Biochemist: The target is FAD assembly factor SdhE from unclassified Gammaproteobacteria, possibly just one domain of it.

Target sequence: MEENNLKKLRWACRRGMLELDVLLGNFLKGGYPQLTEVHQKQFSRLLTFPDPVLLAWLLGKETPVEAEMAHMVDLIRRHASHSR

Starting antibody Fv, numbered sequentially along each chain: VH: EVQLQESGPSLVKPSQTLSLTCSVTGDSVSTDDWSWIRKFPGNKLEYMGYIFLSGNTYYHPSLKSRISITRDTSKNQYYLQLNSVTTEDTATYYCASELQKVWGAGTTVTVSS VL: DIVLTQSPATLSVTPGDSVSLSCRASQSVNLNLHWYQQKSHESPRLLIKYASTLESGIPSRFSGSGSGTDFTLSINSVETEDFGMYFCQQTRDLPYTFGGGTKLEIK

Predicted structure:
């Protein structure tokens, strides 16, 4: 169950665009396990958005109108700022 | 409901290290990003840095050589250490949650001989 | 660093007046602009997040608008408890930055 859910998330993070795959994949590894269940669900919901939308958000060109998605995007962008 | 409380010295001498503690209740320090912000005389606010929920840190570039932010999950606390302080470091220091955007009450630190 | 310029620096009003506070960014911050209120000797209190989303527990007389570089905090019918300092903060780019503040004071 848990391993199957993680496999589904890994597939959902593979968008076929190098920068998206790196950003989402790195966050799935280093950030996602630390999230509360509420924020984990918001990450799963974020992954349902189209690639052009995700790219614009995660590169900082646009911000989601919905505050919960804006929070999740900010979290992923902060993770990328100090990925070591 | 998360609550934050700063503690530490109110007076520090120049060249010494300023050490502050933020005690967190109502949430775990491992499930949020925790930041330090300071307000100078004259109401200028500076975002000093944060500790990310994975334990990695970000520091303002002007502070990076002398700042450290750490946490202790067993005590549900996180810490600011600022080395080699000068009178320019006199400020009110706040701890804050990034996800909830809640701040502590603040603690005023004066750097003076 | 993204500079946030707040205007006016001081706004003197009578309770019951409606007011607007301005925050202008040196470059686009999209919707990543937040408004805080701080009264003397108190912690900052979040009013508006992401330009226009009212924080839970904040009175509906507060509202926010704008995107990109120009943002406004509006207070309809100022109450005596509203006097104090107001700050904007951007969280689009690190380092996050704050505006210089607007002092809302009684006329």
């Amino acid at each position: 169950m848990e391993e199957n859910n993680l496999k589904k998330l890994r597939w959902a993070c593979r968008r076929g665009m190098l920068e998206l795959d790196v950003l989402l994949g790195n966050f799935l590894k280093g950030g996602y396990p630390q999230l509360t269940e509420v924020h984990q669900k918001q990450f799963s919901r974020l992954l349902t958005f189209p690639d052009p939308v995700l790219l614009a958000w995660l590169l900082g060109k646009e911000t989601p109108v919905e505050a919960e998605m804006a929070h999740m995007v900010d979290l992923i962008r902060r993770h990328a700022s100090h990925s070591r | 409901e998360v609550q934050l409380q700063e503690s530490g010295p109110s007076l520090v001498k120049p060249s010494q290290t300023l050490s502050l503690t933020c005690s967190v209740t109502g949430d775990s320090v491992s499930t949020d990003d925790w930041s330090w912000i300071r307000k100078f005389p004259g109401n200028k606010l500076e975002y000093m840095g944060y500790i990310f929920l994975s334990g990695n840190t970000y520091y303002h570039p002007s502070l990076k050589s002398r700042i450290s932010i750490t946490r202790d999950t067993s005590k549900n606390q996180y810490y600011l250490q600022l080395n080699s302080v000068t009178t320019e470091d006199t400020a009110t220091y706040y701890c804050a949650s990034e996800l909830q955007k809640v701040w502590g009450a603040g603690t005023t630190v004066t750097v003076s001989s | 660093d993204i500079v946030l310029t707040q205007s006016p620096a001081t706004l003197s009003v009578t309770p019951g007046d409606s007011v607007s506070l301005s925050c202008r960014a040196s470059q686009s911050v999209n919707l990543n602009l937040h408004w805080y209120q701080q009264k003397s000797h108190e912690s900052p209190r979040l009013l508006i997040k992401y330009a226009s989303t009212l924080e839970s527990g904040i009175p509906s007389r507060f509202s926010g608008s704008g995107s990109g570089t120009d943002f406004t905090l509006s207070i309809n019918s100022v109450e005596t408890e509203d006097f104090g300092m107001y700050f904007c903060q951007q969280t689009r780019d690190l380092p996050y930055t704050f505006g210089g503040g607007t002092k809302l004071e009684i006329k």

Structural biologist: All the structures and binding outcomes here are computed predictions, and none has been measured.

Biochemist: What does light L31I, in CDR-L1, do?

Structural biologist: It is predicted to weaken binding sharply. Light Leu31 rests against Thr63 and Val65 in a target loop, and the mutant has no reliable docking position. Isoleucine is just as hydrophobic but branches closer to the backbone, so shape probably matters here. The starting design remains our template.

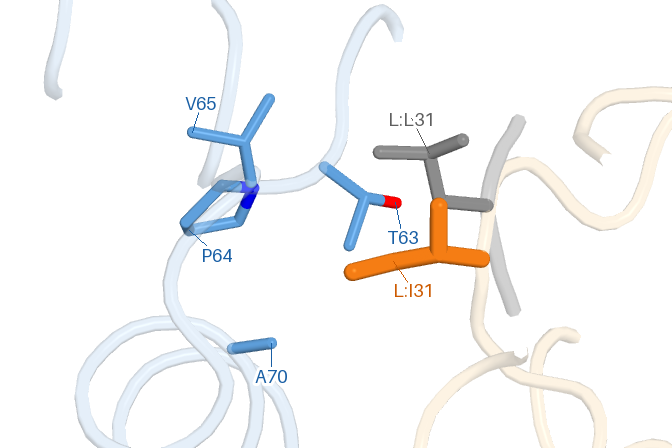
Light L31I beside target Thr63, Pro64, Val65 and Ala70, with the old side chain gray, the new one orange and target residues blue. Dashes in these pictures mark polar contacts in a single prediction; a bond that most other predictions lack is treated as absent in the text.

Biochemist: And light D93N, in CDR-L3?

Structural biologist: The calculation strongly disfavors it. Light Asp93 forms a salt bridge with target Arg77. Asparagine has nearly the same shape without the charge, which suggests the attraction helps hold this template in place. The mutant's binding mode is uncertain, and Asp93 stays.

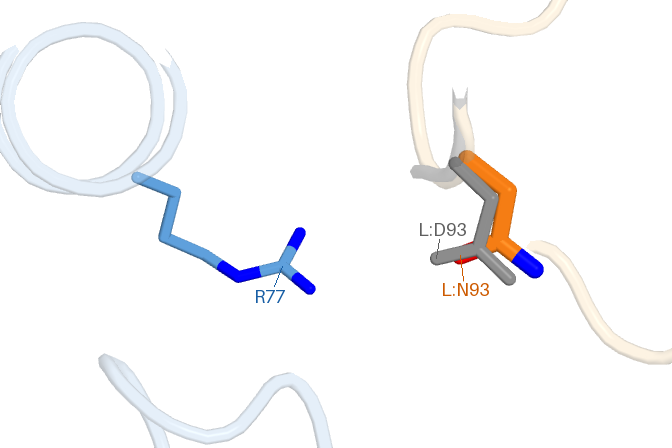
Light D93N with target Arg77.

Biochemist: How does light Y50I, in CDR-L2, fare?

Structural biologist: Predicted binding is much weaker. Light Tyr50 lies along a target helix, touching Ala67, Ala70, His71 and Asp74 and hydrogen-bonding to Asp74. Isoleucine offers neither the broad ring nor the hydroxyl. No dependable complex emerges, and this swap cannot tell us which loss matters more.

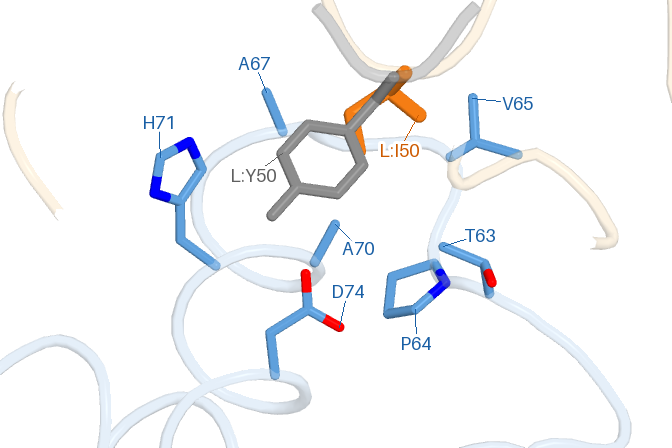
Light Y50I laid onto the template's pose, near target Ala67, Ala70, His71 and Asp74.

Biochemist: What about heavy D33E, in CDR-H1?

Structural biologist: That swap is heavily disfavored by the calculation. Heavy Asp33 makes a salt bridge with target Arg78. Glutamate keeps the charge, yet the mutant cannot be placed with confidence. Charge alone is evidently not enough, and the longer side chain may fit poorly. The template is unchanged.

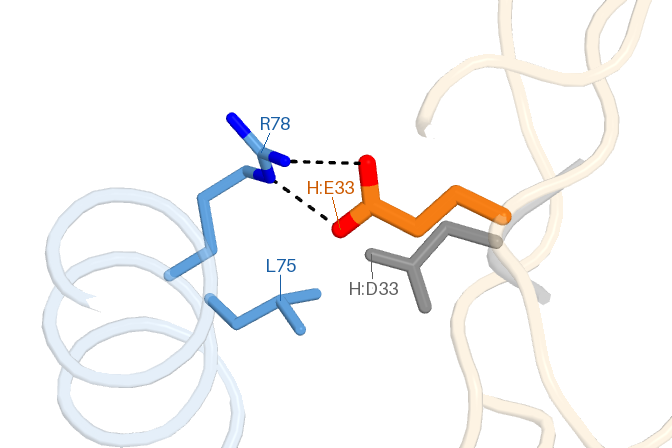
Heavy D33E with target Leu75 and Arg78.

Biochemist: What happens with light T53E, in CDR-L2?

Structural biologist: Predicted binding stays about the same. Light Thr53 sits against target Ala67, whereas glutamate only grazes it. Elsewhere, heavy Thr57 gains a backbone-to-backbone hydrogen bond with target Ser83, while heavy Tyr50 and Phe52 lose their packing on target His82. These shifts may cancel, or the Ala67 contact may matter little. The swap is not carried forward.

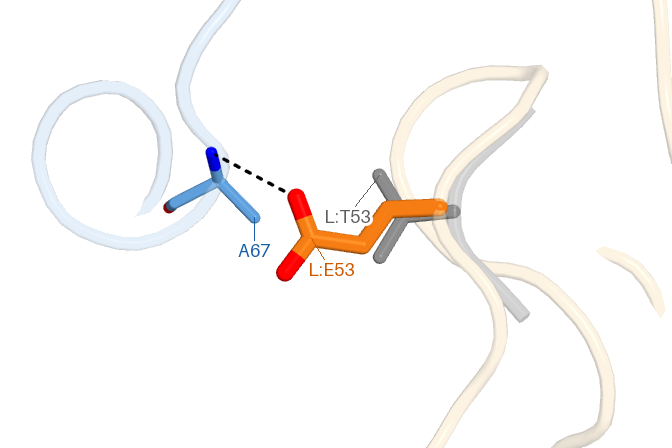
Light T53E with target Ala67.

Biochemist: And light N32A, in CDR-L1?

Structural biologist: A large loss of binding is predicted. Light Asn32 hydrogen-bonds to Thr63 in the target's loop and Asp74 in its helix, linking the two surfaces. Alanine's methyl group can make neither bond, which plausibly explains why the mutant has no convincing placement.

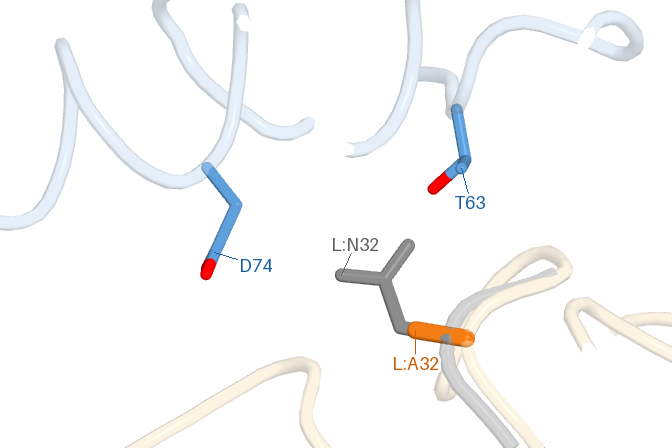
Light N32A with target Thr63 and Asp74.

Biochemist: What does light Y50H give?

Structural biologist: It is predicted to weaken binding greatly. Histidine has a ring and can donate a hydrogen bond, but it is shorter than tyrosine. It may be unable to reach target Asp74 while covering Ala67, Ala70 and His71, although the modelled complex is too uncertain to show that.

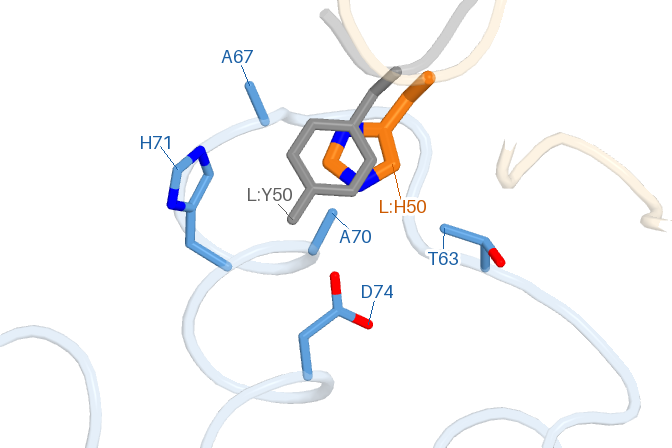
Light Y50H laid onto the template's pose, near target Ala67, Ala70, His71 and Asp74.

Biochemist: And light Y50F?

Structural biologist: The calculation disfavors this by a wide margin too. Phenylalanine keeps the ring and removes only the hydroxyl, yet no trustworthy binding mode remains. I infer that the hydrogen bond to target Asp74 is important, and that covering the helix is not sufficient. Light Tyr50 stays.

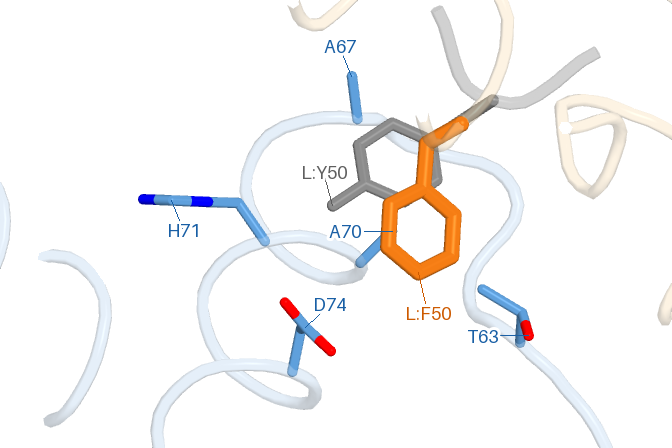
Light Y50F with target Ala67, Ala70, His71 and Asp74.

Biochemist: What about the other chain's tyrosine, with heavy Y50N in CDR-H2?

Structural biologist: Binding is predicted to weaken substantially. Heavy Tyr50 packs against target Arg78 and His82, and an aromatic face suits such flat side chains. Asparagine is probably too small and polar to supply that surface. The mutant's position on the target is unresolved.

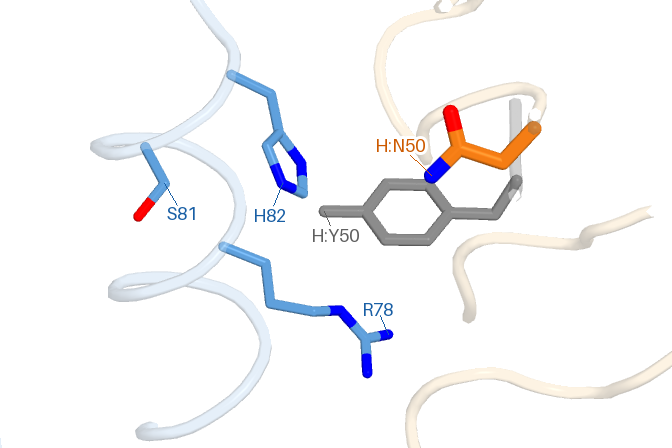
Heavy Y50N with target Arg78, Ser81 and His82.

Biochemist: How does heavy E98L, in CDR-H3, come out?

Structural biologist: It is strongly disfavored by the calculation. Heavy Glu98 only brushes target Arg78, so direct contacts don't explain why the leucine mutant lacks a reliable placement. Glutamate might support the CDR's shape or attract the arginine from a distance, but that is conjecture.

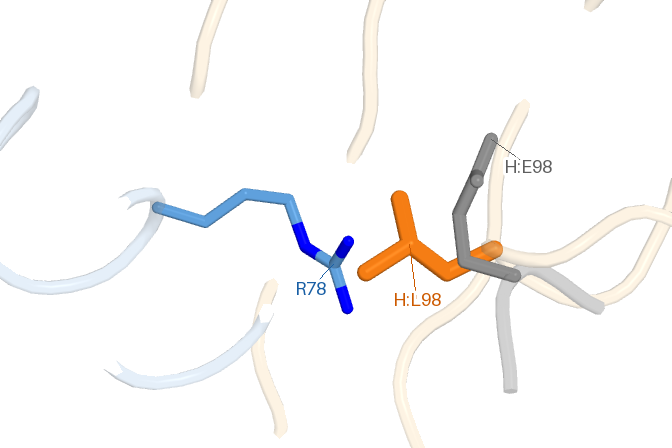
Heavy E98L laid onto the template's pose, near target Arg78.

Biochemist: And light N32Y?

Structural biologist: The prediction is for far weaker binding, with no well-defined complex. Tyrosine can hydrogen-bond, but its hydroxyl lies well beyond where asparagine's amide meets target Thr63 and Asp74, and its ring may crowd the site. Together with the alanine mutant, this suggests a need for a compact polar group. The template is still the starting design.

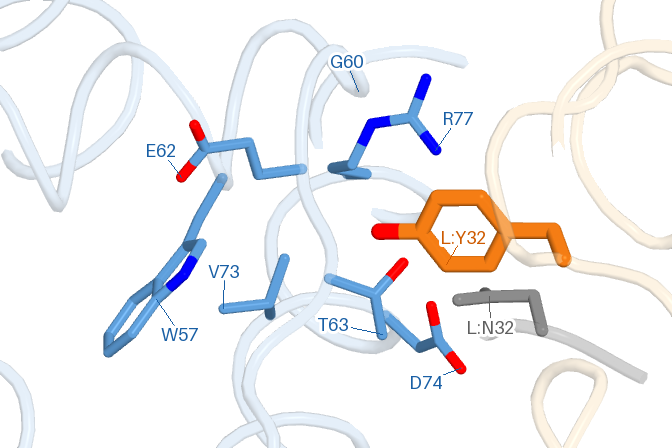
Light N32Y among target Trp57, Thr63, Val73, Asp74 and Arg77.

Biochemist: What does heavy L99D, in CDR-H3, do?

Structural biologist: It is predicted to strengthen binding. Heavy Leu99 packs against target Leu75, while aspartate instead touches target His71 and hydrogen-bonds to it. A carboxylate is a good partner for a histidine NH, and that pairing seems to outweigh the lost hydrophobic contact, even though heavy Tyr50 also stops packing on target His82. This mutant becomes the template.

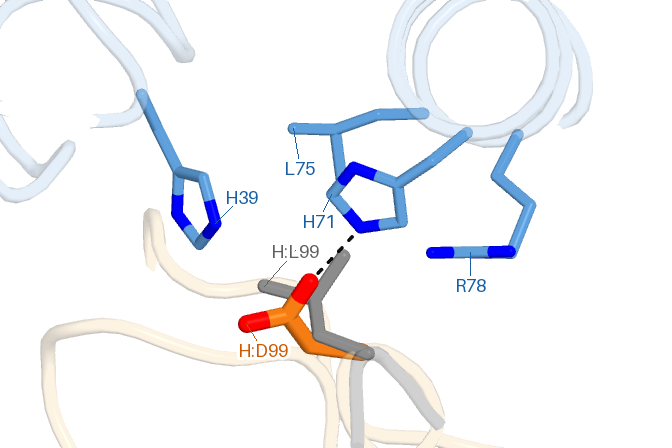
Heavy L99D with target His39, His71, Leu75 and Arg78.

Biochemist: On that template, what about light L94W, in CDR-L3?

Structural biologist: The calculation disfavors it. Light Leu94 makes only glancing contact with target Ser81, and tryptophan finds no consistent partner. Meanwhile, heavy Tyr50 loses the hydrogen bond it makes to the backbone of target Arg78 in this template, and heavy Phe52 comes off target Leu75. The extra bulk may disturb its neighbors while adding nothing, so Leu94 stays.

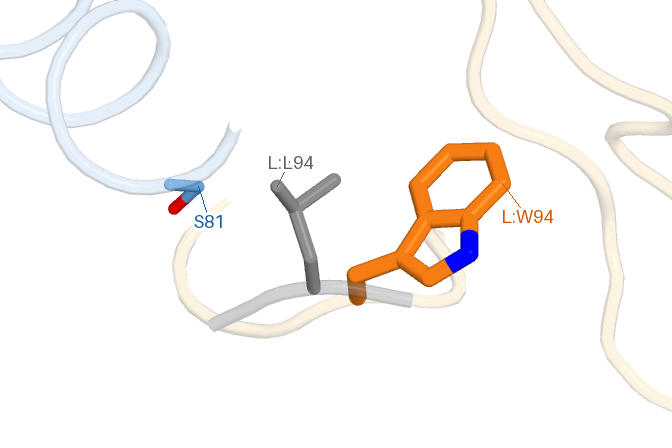
Light L94W with target Ser81.

Biochemist: And light N30L, in CDR-L1?

Structural biologist: This swap is predicted to weaken binding. Light Asn30 touches target Glu62 and hydrogen-bonds to Thr63 and the Gly60 backbone. Leucine lies against target Lys61, Glu62 and Thr63 but makes neither bond. Light Arg92 loses its backbone hydrogen bond to target Arg77, and their positive charges come close.

Heavy Tyr50 trades its bond to the target's Arg78 backbone for one to His82, heavy Phe52 leaves target Leu75, and heavy Asp99 gains a salt bridge with target Arg78. The gains apparently fall short, and this loop seems to prefer a polar partner. We keep Asn30.

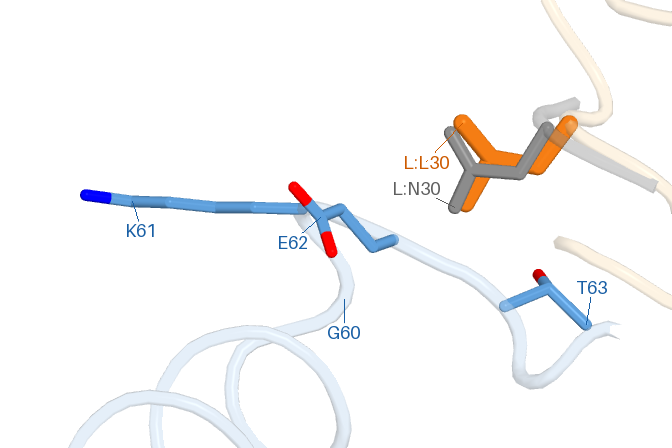
Light N30L with target Gly60, Lys61, Glu62 and Thr63.

Biochemist: What happens with heavy D33I?

Structural biologist: It is predicted to strengthen binding greatly. The salt bridge from heavy Asp33 to target Arg78 disappears, and isoleucine packs against both Leu75 and Arg78. Arginine has a hydrocarbon stem, so together these target residues can offer a nonpolar patch. That reading also fits the poor result with glutamate on the earlier template.

Heavy Thr31 gains a hydrogen bond to the backbone of target Gln34, and heavy Asp32 gains one to target His71. Heavy Tyr50 switches its hydrogen bond from the target's Arg78 backbone to His82, while light Tyr50 loses packing on target Asp74 but keeps its hydrogen bond. Some of the benefit may come from this resettling. The template now carries heavy D33I/L99D.

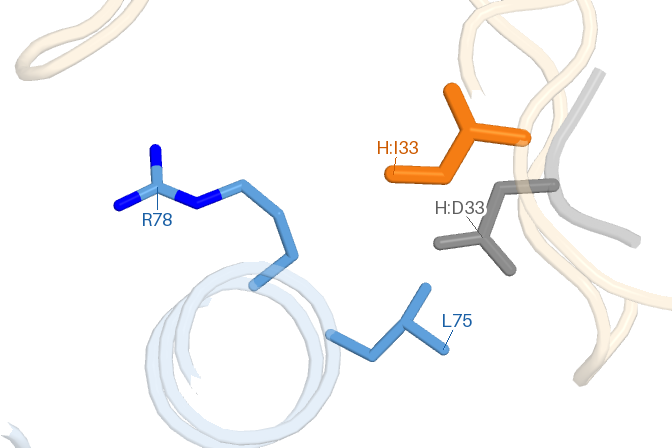
Heavy D33I with target Leu75 and Arg78.

Biochemist: And light Y50V on this template?

Structural biologist: It is heavily disfavored by the calculation. Light Tyr50 here covers target Ala67 and Ala70 and hydrogen-bonds to Asp74. Valine is short and cannot make that bond, and the mutant has no credible docking position. As with isoleucine, histidine and phenylalanine, the missing hydroxyl is a likely cause.

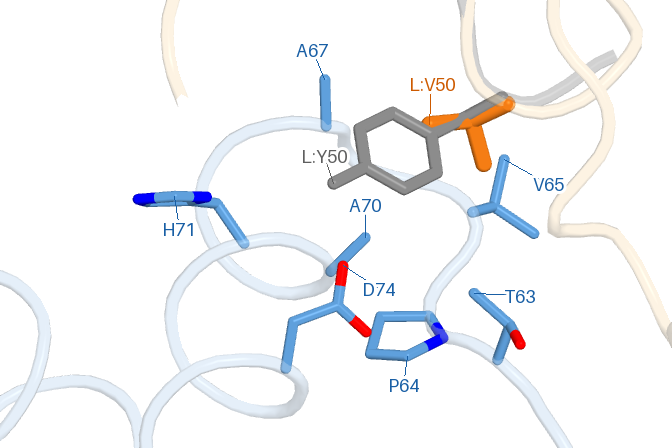
Light Y50V laid onto the template's pose, near target Ala67, Ala70, His71 and Asp74.

Biochemist: Which design comes out best overall?

Structural biologist: Heavy D33I/L99D, with the light chain unchanged. Its interface is confidently modelled, and it is predicted to bind far more strongly than the starting design.

Its sequence: VH: EVQLQESGPSLVKPSQTLSLTCSVTGDSVSTDIWSWIRKFPGNKLEYMGYIFLSGNTYYHPSLKSRISITRDTSKNQYYLQLNSVTTEDTATYYCASEDQKVWGAGTTVTVSS VL: DIVLTQSPATLSVTPGDSVSLSCRASQSVNLNLHWYQQKSHESPRLLIKYASTLESGIPSRFSGSGSGTDFTLSINSVETEDFGMYFCQQTRDLPYTFGGGTKLEIK

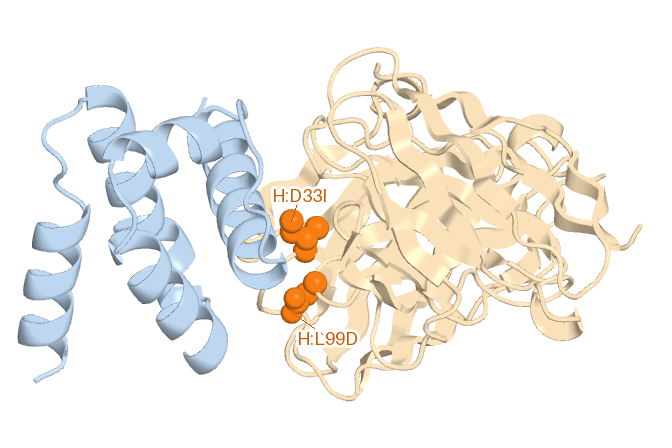
The whole final complex, with the target pale blue, the binder pale orange and the side chains that differ from the start as orange spheres.

Biochemist: So what does this target want from a binder?

Structural biologist: On the heavy chain, the predictions favor a hydrophobic residue at position 33 against target Leu75 and Arg78, and a short hydrogen-bond acceptor at 99 for target His71. Heavy Tyr50 supplies an aromatic surface for target Arg78 and His82. So does heavy Phe52, though no swap tests it.

On the light chain, they favor precise polar contacts: Tyr50 and Asn32 for target Asp74, and Asn30 and Asn32 for the target loop around Thr63, with Leu31 packing beside them. Light Asp93 is also worth keeping, although its salt bridge to target Arg77 is not evident in the final model.

The predictions argue against stripping those polar groups, adding bulk at light 32 or 94, shrinking heavy Tyr50, or putting leucine in place of heavy Glu98. Even conservative swaps can be costly, while a salt bridge can be worth giving up where a nonpolar side chain fits the target better.